# Substitutions in a minibinder against a bacterial transposase

The target was a bacterial transposase.

Target sequence: MNGLINPPAIYLYRAFVDFRKSINGLAALVESDTDLPLDTGALFLFTNKQRDKIKILYWDKTGFALWYKRLEKNKFKWPSKEDNQVFTLSNMELEQLLAGFTIIGHKPIEIHDFTMS

Starting minibinder: GLKTLTFPVKVTNDPEEQKKALEQFKEFLKKVSPEQAKELAEVFAEIQEEVKKSGAKPFYVKFVVEVKQ

A model of the two together, with the target as the first chain:
């Protein structure tokens, strides 16, 4: 996994996203739908309805960065059966997802843990 | 089968760097299908616009595209 080494956390946004959204639009989804902080270096993974594209948004010390991958033939195997808005992934699960394997993901951190001050 | 192409780019507000990045991006687009090129061009244009709005902070992006032989 080039360029995305040792993130403090990896979060998968379950809902499909209209990829015409800007980087600020993706950040707004995290802020509106979760209580997760955007500035920790954590990876935020998004896919489109066709699941042929992935965008990974993260903070890289100097600003936001984007990792974009487009598949020609296959689709990313995105978790779709759960009501959870966000899943956490291990580094191994991220590598498996990007290689086209099915992942299960982990039960997310409860959103309310970080909502109240 | 499939071949994977990678294009890392730093998008900045500097006109000289923007021109160079755009020229390199256009060369990259010749290696993908017309449909892929259109989609990638839309993403690149969005990033340029975000950098223009945001001022001095660069956006780093890495395009990874699968193509058929």
């Amino acid at each position: 996994m080039n360029g995305l080494i040792n993130p403090p956390a990896i979060y998968l946004y379950r809902a499909f996203v209209d990829f015409r959204k800007s980087i600020n639009g993706l950040a707004a989804l995290v802020e509106s739908d979760t209580d997760l902080p955007l500035d920790t270096g954590a990876l935020f993974l998004f896919t489109n309805k066709q699941r042929d594209k992935i965008k990974i948004l993260y903070w890289d010390k100097t600003g936001f960065a984007l990792w974009y991958k487009r598949l020609e033939k296959n689709k990313f195997k995105w978790p779709s059966k759960e009501d959870n808005q966000v899943f956490t992934l291990s580094n191994m699960e991220l590598e498996q997802l990007l290689a086209g394997f099915t992942i299960i993901g982990h039960k997310p951190i409860e959103i309310h843990d970080f909502t109240m001050s | 089968g499939l071949k994977t192409l990678t294009f890392p780019v730093k998008v900045t507000n500097d006109p000289e760097e923007q021109k160079k990045a755009l020229e390199q991006f256009k060369e990259f687009l010749k290696k993908v299908s017309p449909e892929q090129a259109k989609e990638l061009a839309e993403v690149f244009a969005e990033i340029q616009e975000e950098v223009k709005k945001s001022g001095a902070k660069p956006f780093y992006v890495k395009f990874v595209v699968e193509v058929k032989q």

All structures and changes in binding described here were predicted computationally, and none was measured experimentally.

## E39→D, L40→I, Y60→H and K62→L

The design combining E39→D, L40→I, Y60→H and K62→L ranked worse than the starting sequence, which remained the current lead. In the binder's second helix, E39 had formed salt bridges with target K53 and R70, and L40 had rested against target Y68. In its second strand, Y60 and K62 had paired with the target backbone at L66 and Y68. The variant could not be placed reliably, leaving the responsible substitution unknown.

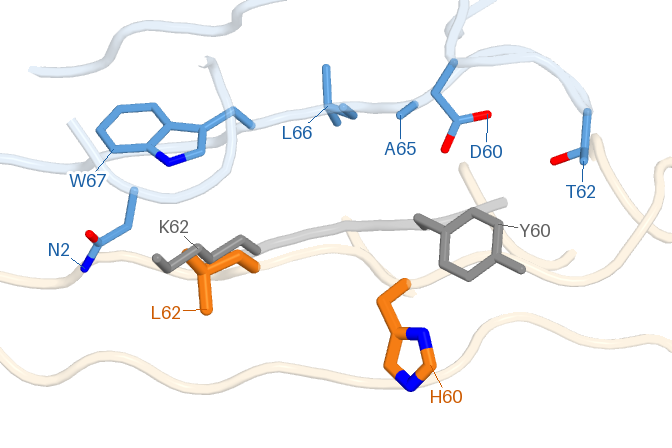
K62→L and Y60→H are overlaid on the earlier pose near target D60, A65 and W67, with old side chains gray, new ones orange and target residues blue. Only one of the repeated predictions is pictured each time, with dashes for its possible hydrogen bonds; some don't hold up in repeat predictions, and the text doesn't count them.

## K68→P

K68→P was predicted to be harmless but brought no gain and was not kept. Proline touched target E72 as lysine had, suggesting that this end of the strand did not need a positive charge.

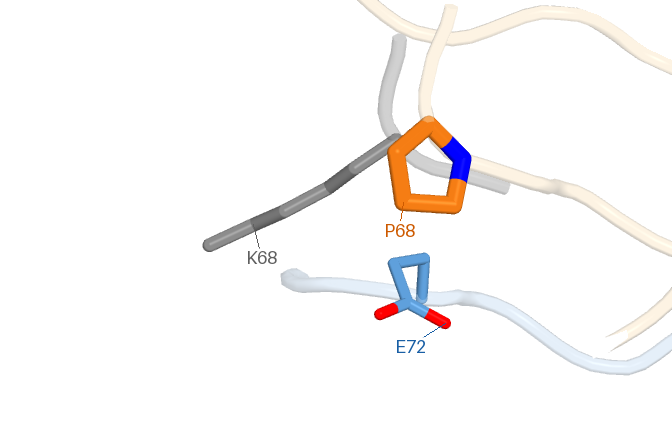
K68→P is shown beside target E72.

## V43→T, E46→F, E50→D and F59→Y

Together, V43→T, E46→F, E50→D and F59→Y underperformed in silico and were dropped. V43 had contacted target Y68, E46 had grazed the loop around target K21, E50 had hydrogen-bonded to target S22 and N24, and F59 had lain against target I23 and F64. Adding hydroxyls at nonpolar contacts may have been costly, but no dependable pose emerged to check this.

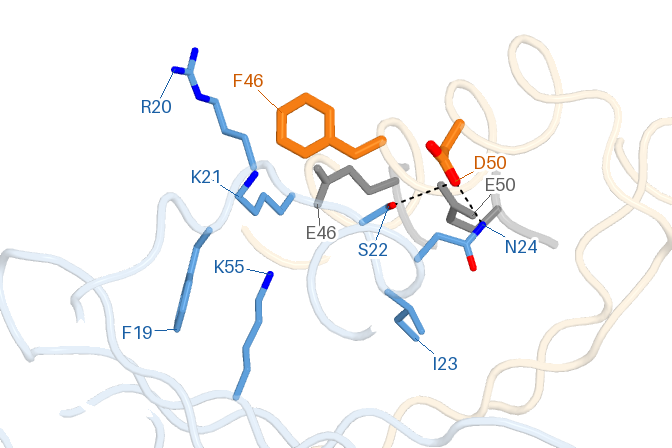
E46→F and E50→D are shown with target F19 through N24 and K55.

## Q36→A, E50→D, Y60→N and K62→E

The combination of Q36→A, E50→D, Y60→N and K62→E was predicted to strengthen binding greatly and became the current lead. A36 still touched target R70 but lacked glutamine's hydrogen bond to target E72. The shorter D50 kept a hydrogen bond to target S22 and added bonds to the backbone of target I23 and N24, where amides at the start of a helix would suit a carboxylate.

On the strand, N60 traded tyrosine's contact with target A65 for a hydrogen bond to target D60. E62 stayed against target W67 and gained a hydrogen bond to the backbone of target M1. Both preserved the strand pairing. The new polar contacts may have contributed, although this design isolated none of the substitutions.

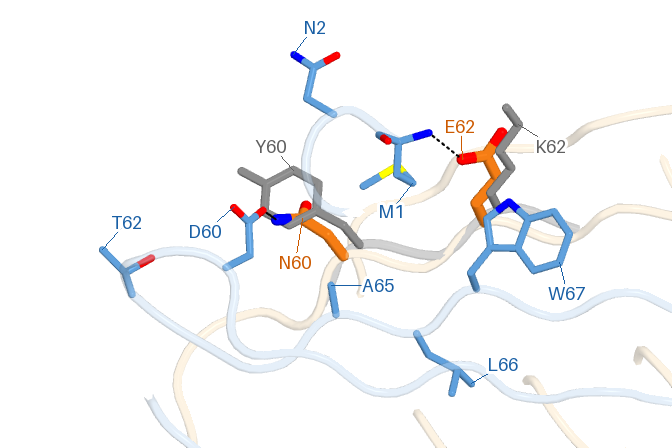
K62→E and Y60→N are shown near target M1, D60, A65 and W67.

## A36→S, E39→N, V43→I and E62→L

With A36→S, E39→N, V43→I and E62→L, predicted affinity was much lower, and the current lead stood. The variant's placement was uncertain. Plausible causes included removal of the E39 charge that paired with target K53 and R70, and of the E62 carboxylate that reached target M1.

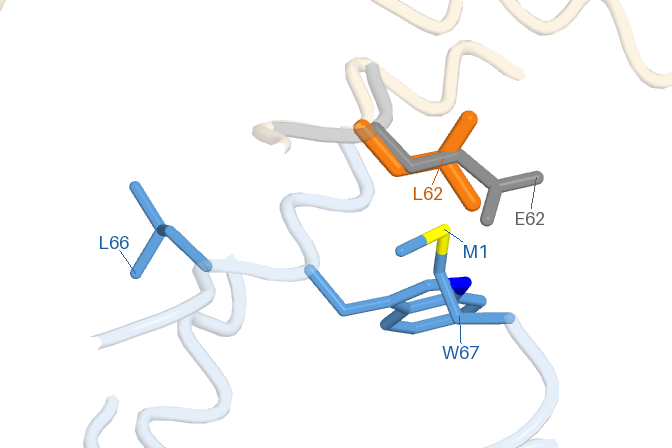
E62→L is overlaid on the earlier pose beside target M1, L66 and W67.

## E35→K

E35→K ranked far worse and was discarded. E35, on the second helix, had made a salt bridge with target R70. Lysine scarcely reached that arginine and the binder shifted, consistent with attraction giving way to repulsion.

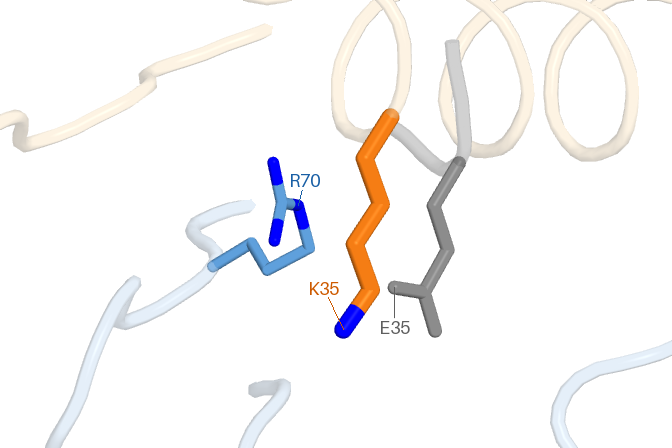
E35→K is shown beside target R70.

## F59→I

F59→I outperformed the current lead in silico and was carried forward. Isoleucine kept the contact with target I23 but no longer reached target F64, while binder D50 lost its hydrogen bond to the backbone of target N24. These losses did not explain the gain. One possibility was that a compact, β-branched side chain suited the strand better.

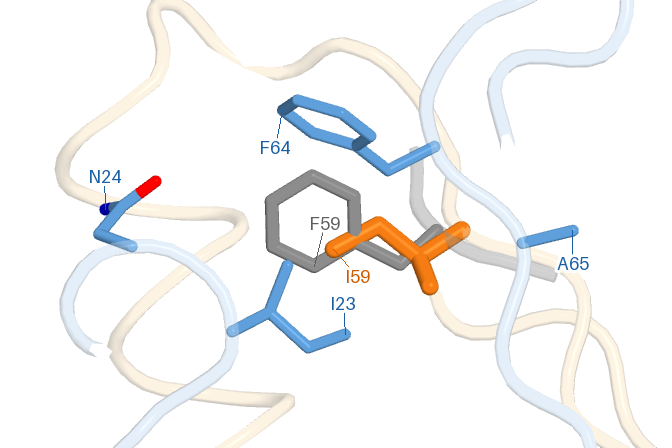
F59→I is shown with target I23, N24, F64 and A65.

## E66→R

E66→R was predicted to weaken binding sharply and was rejected. E66 had paired with the backbone of target R70, lain against target L71 and E72, and hydrogen-bonded to the latter's backbone. Arginine's side chain cannot replace a carboxylate as an acceptor and may have been repelled by nearby basic residues, though the variant gave no trustworthy pose.

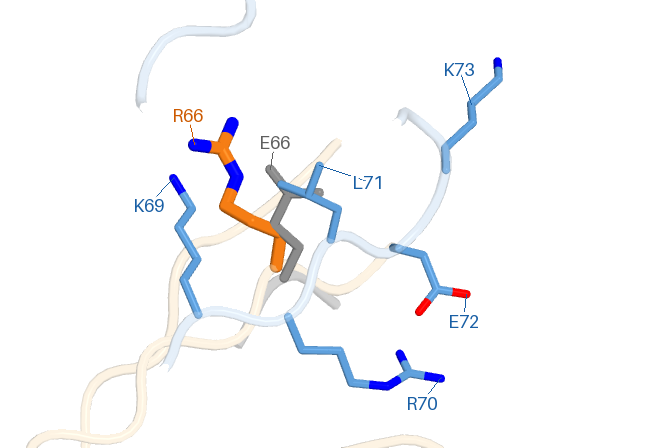
E66→R is overlaid on the earlier pose along target K69 through K73.

## I59→L

I59→L ranked worse, so isoleucine stayed. Leucine touched target F64 and A65 as well as I23, but broader contact brought no benefit. Both leucine and phenylalanine ranked below isoleucine, consistent with a preference for β-branching here.

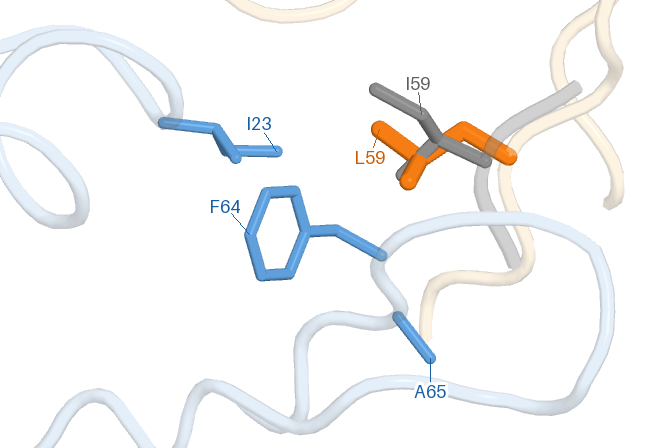
I59→L is shown with target I23, F64 and A65.

## L40→W

L40→W was predicted to be very harmful and was not adopted. Leucine had sat against target Y68, alongside binder V43 and F63. The indole was probably too bulky for this cluster, although its position could not be modelled with confidence.

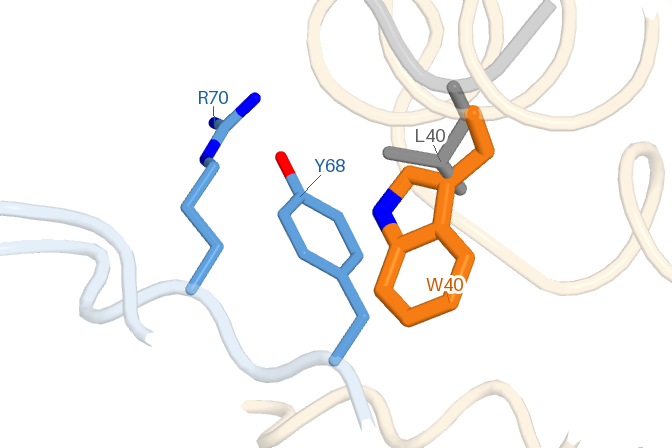
L40→W is shown near target Y68 and R70.

## K68→E

K68→E left predicted affinity about unchanged, and the current lead kept lysine. Glutamate exchanged the contact with target E72 for a salt bridge to target K73. As with proline, the result suggested that this nearly terminal side chain contributed little.

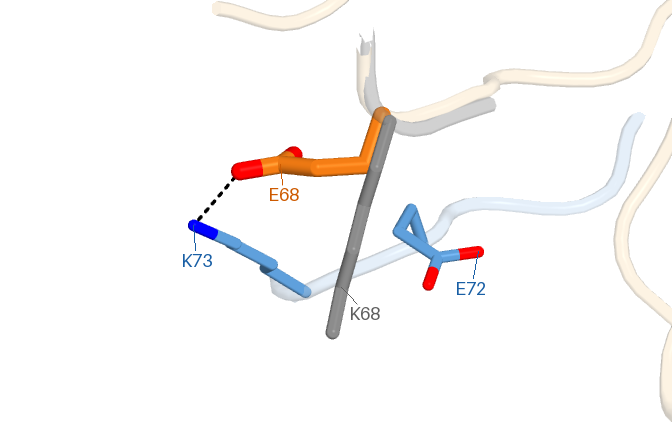
K68→E is shown beside target E72 and K73.

## F63→P

F63→P underperformed severely in silico and was dropped. F63 had met target Y68 from the middle of the pairing strand. No reliable complex was obtained, but proline removed both the aromatic ring and a backbone NH, and it may have distorted the strand.

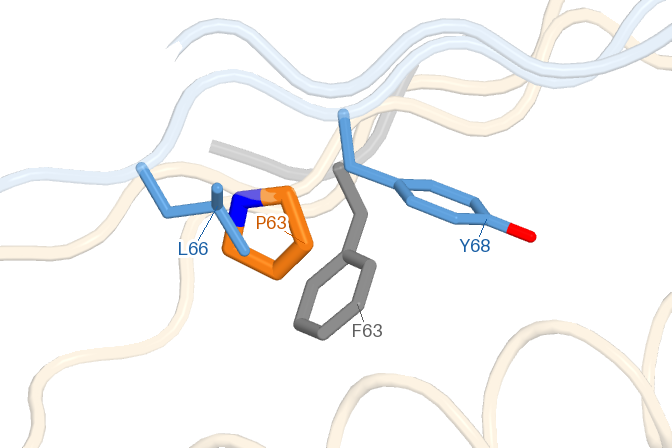
F63→P is overlaid on the earlier pose near target L66 and Y68.

## A36→Q

The reversion A36→Q ranked far worse, so alanine was retained. Glutamine kept the contact with target R70 and restored the hydrogen bond to target E72, while binder E46 gained a salt bridge to target K55. These added contacts did not account for the decline. The comparison nevertheless isolated a preference for alanine in this background, perhaps because a small side chain let the helix settle more favorably.

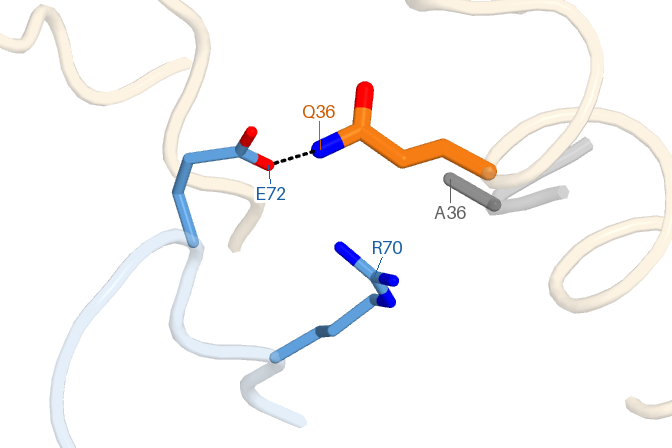
A36→Q is shown with target R70 and E72.

## E39→D, N60→L, F63→Y and K68→M

The design carrying E39→D, N60→L, F63→Y and K68→M had much lower predicted affinity and was set aside. Its binding mode was unresolved. Leucine could not reproduce the hydrogen bond from binder N60 to target D60, aspartate shortened the reach toward target K53 and R70, and tyrosine added a hydroxyl near target Y68. Any of these could have mattered, whereas binder position 68 had tolerated other substitutions.

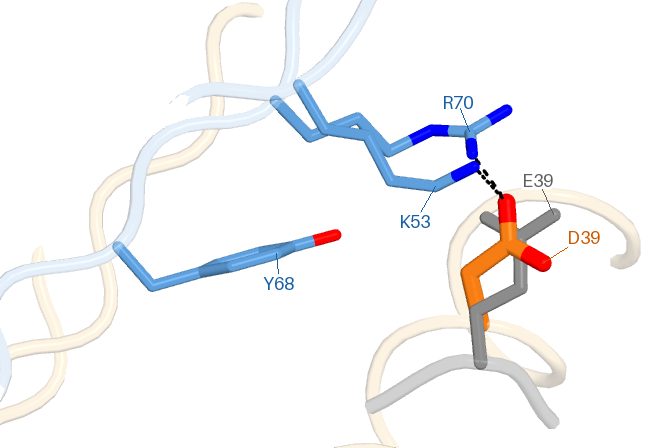
E39→D is shown with target K53, Y68 and R70.

## A36→K, E39→Q, I59→L and V64→M

A36→K, E39→Q, I59→L and V64→M were jointly predicted to weaken binding greatly and were not kept. The binder could not be positioned confidently. The helix substitutions added a positive charge and removed a negative one near target R70, while methionine replaced a valine that had fitted against target W67 and K69. Only I59→L had been tested alone, with a milder loss.

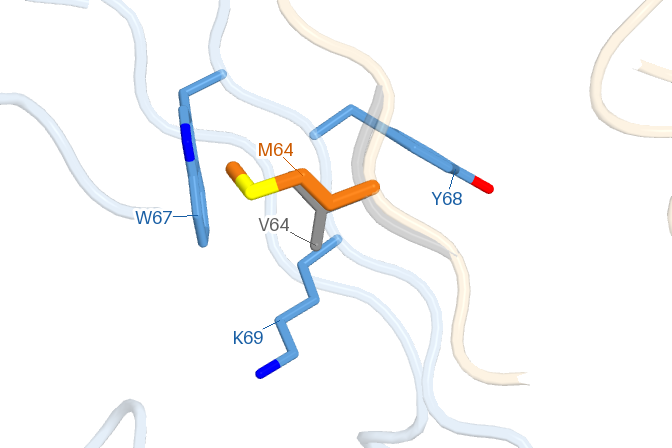
V64→M is overlaid on the earlier pose beside target W67, Y68 and K69.

## E39→D, E46→F, N60→E and E62→F

The set E39→D, E46→F, N60→E and E62→F ranked far worse than the current lead and was rejected. D39 kept the salt bridges to target K53 and R70 and added a hydrogen bond to target Y68, while D50 regained its bond to the backbone of target N24. F46 touched target R20 but no longer S22.

The strand pairing survived, but E60 lost the hydrogen bond to target D60, and F62 lost that to target M1 despite still contacting target M1 and W67. These losses, with like charges near target D60, may have outweighed the gains.

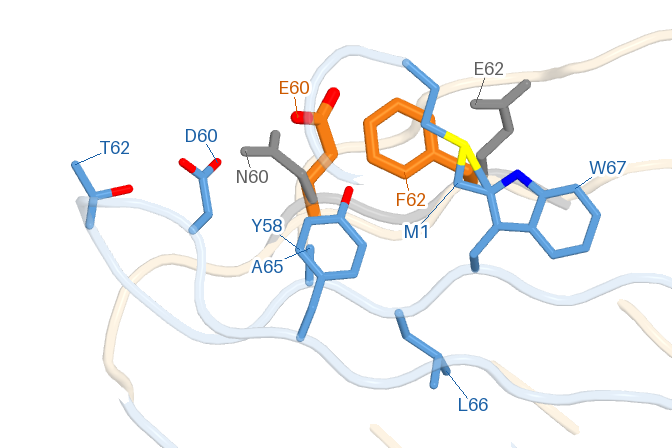
E62→F and N60→E are shown near target M1, D60 and W67.

## Q36→A, E50→D, F59→I, Y60→N and K62→E combined

The best design overall carried Q36→A, E50→D, F59→I, Y60→N and K62→E. It ranked far better than the start, and its interface was predicted with confidence.

Final sequence: GLKTLTFPVKVTNDPEEQKKALEQFKEFLKKVSPEAAKELAEVFAEIQEDVKKSGAKPINVEFVVEVKQ

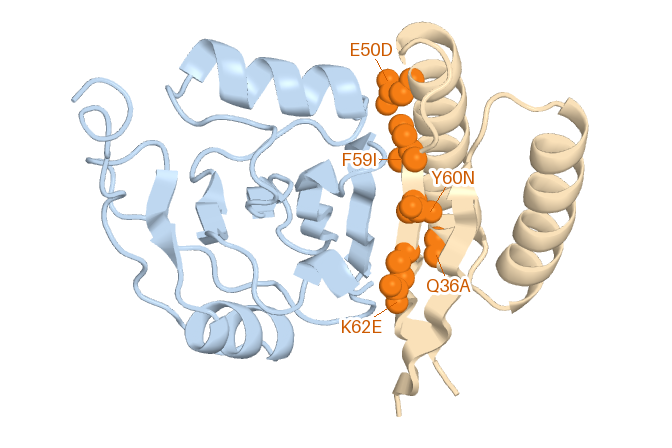
The whole final complex is shown with the target pale blue, the binder pale orange and the side chains that differ from the start as orange spheres.

The predictions favored a binder strand paired through positions 60, 62, 64 and 66 with the backbone of target L66, Y68 and R70. Nonpolar side chains supported it: L40, V43 and F63 around target Y68, V61 on target L66, V64 on target W67 and K69, and I47 and the β-branched I59 on target I23.

Around this core, they favored acidic E35 and E39 facing target R70, with E39 also reaching target K53, a small alanine at 36, and glutamate at 66. D50, N60 and E62 supplied hydrogen bonds to target S22 through N24, D60 and M1, respectively, although they were supported only as part of a group. Binder position 68 was permissive.

The predictions argued against positive charge at binder positions 35 and 66, glutamine at 36, tryptophan at 40, leucine or phenylalanine at 59, and proline in the middle of the pairing strand.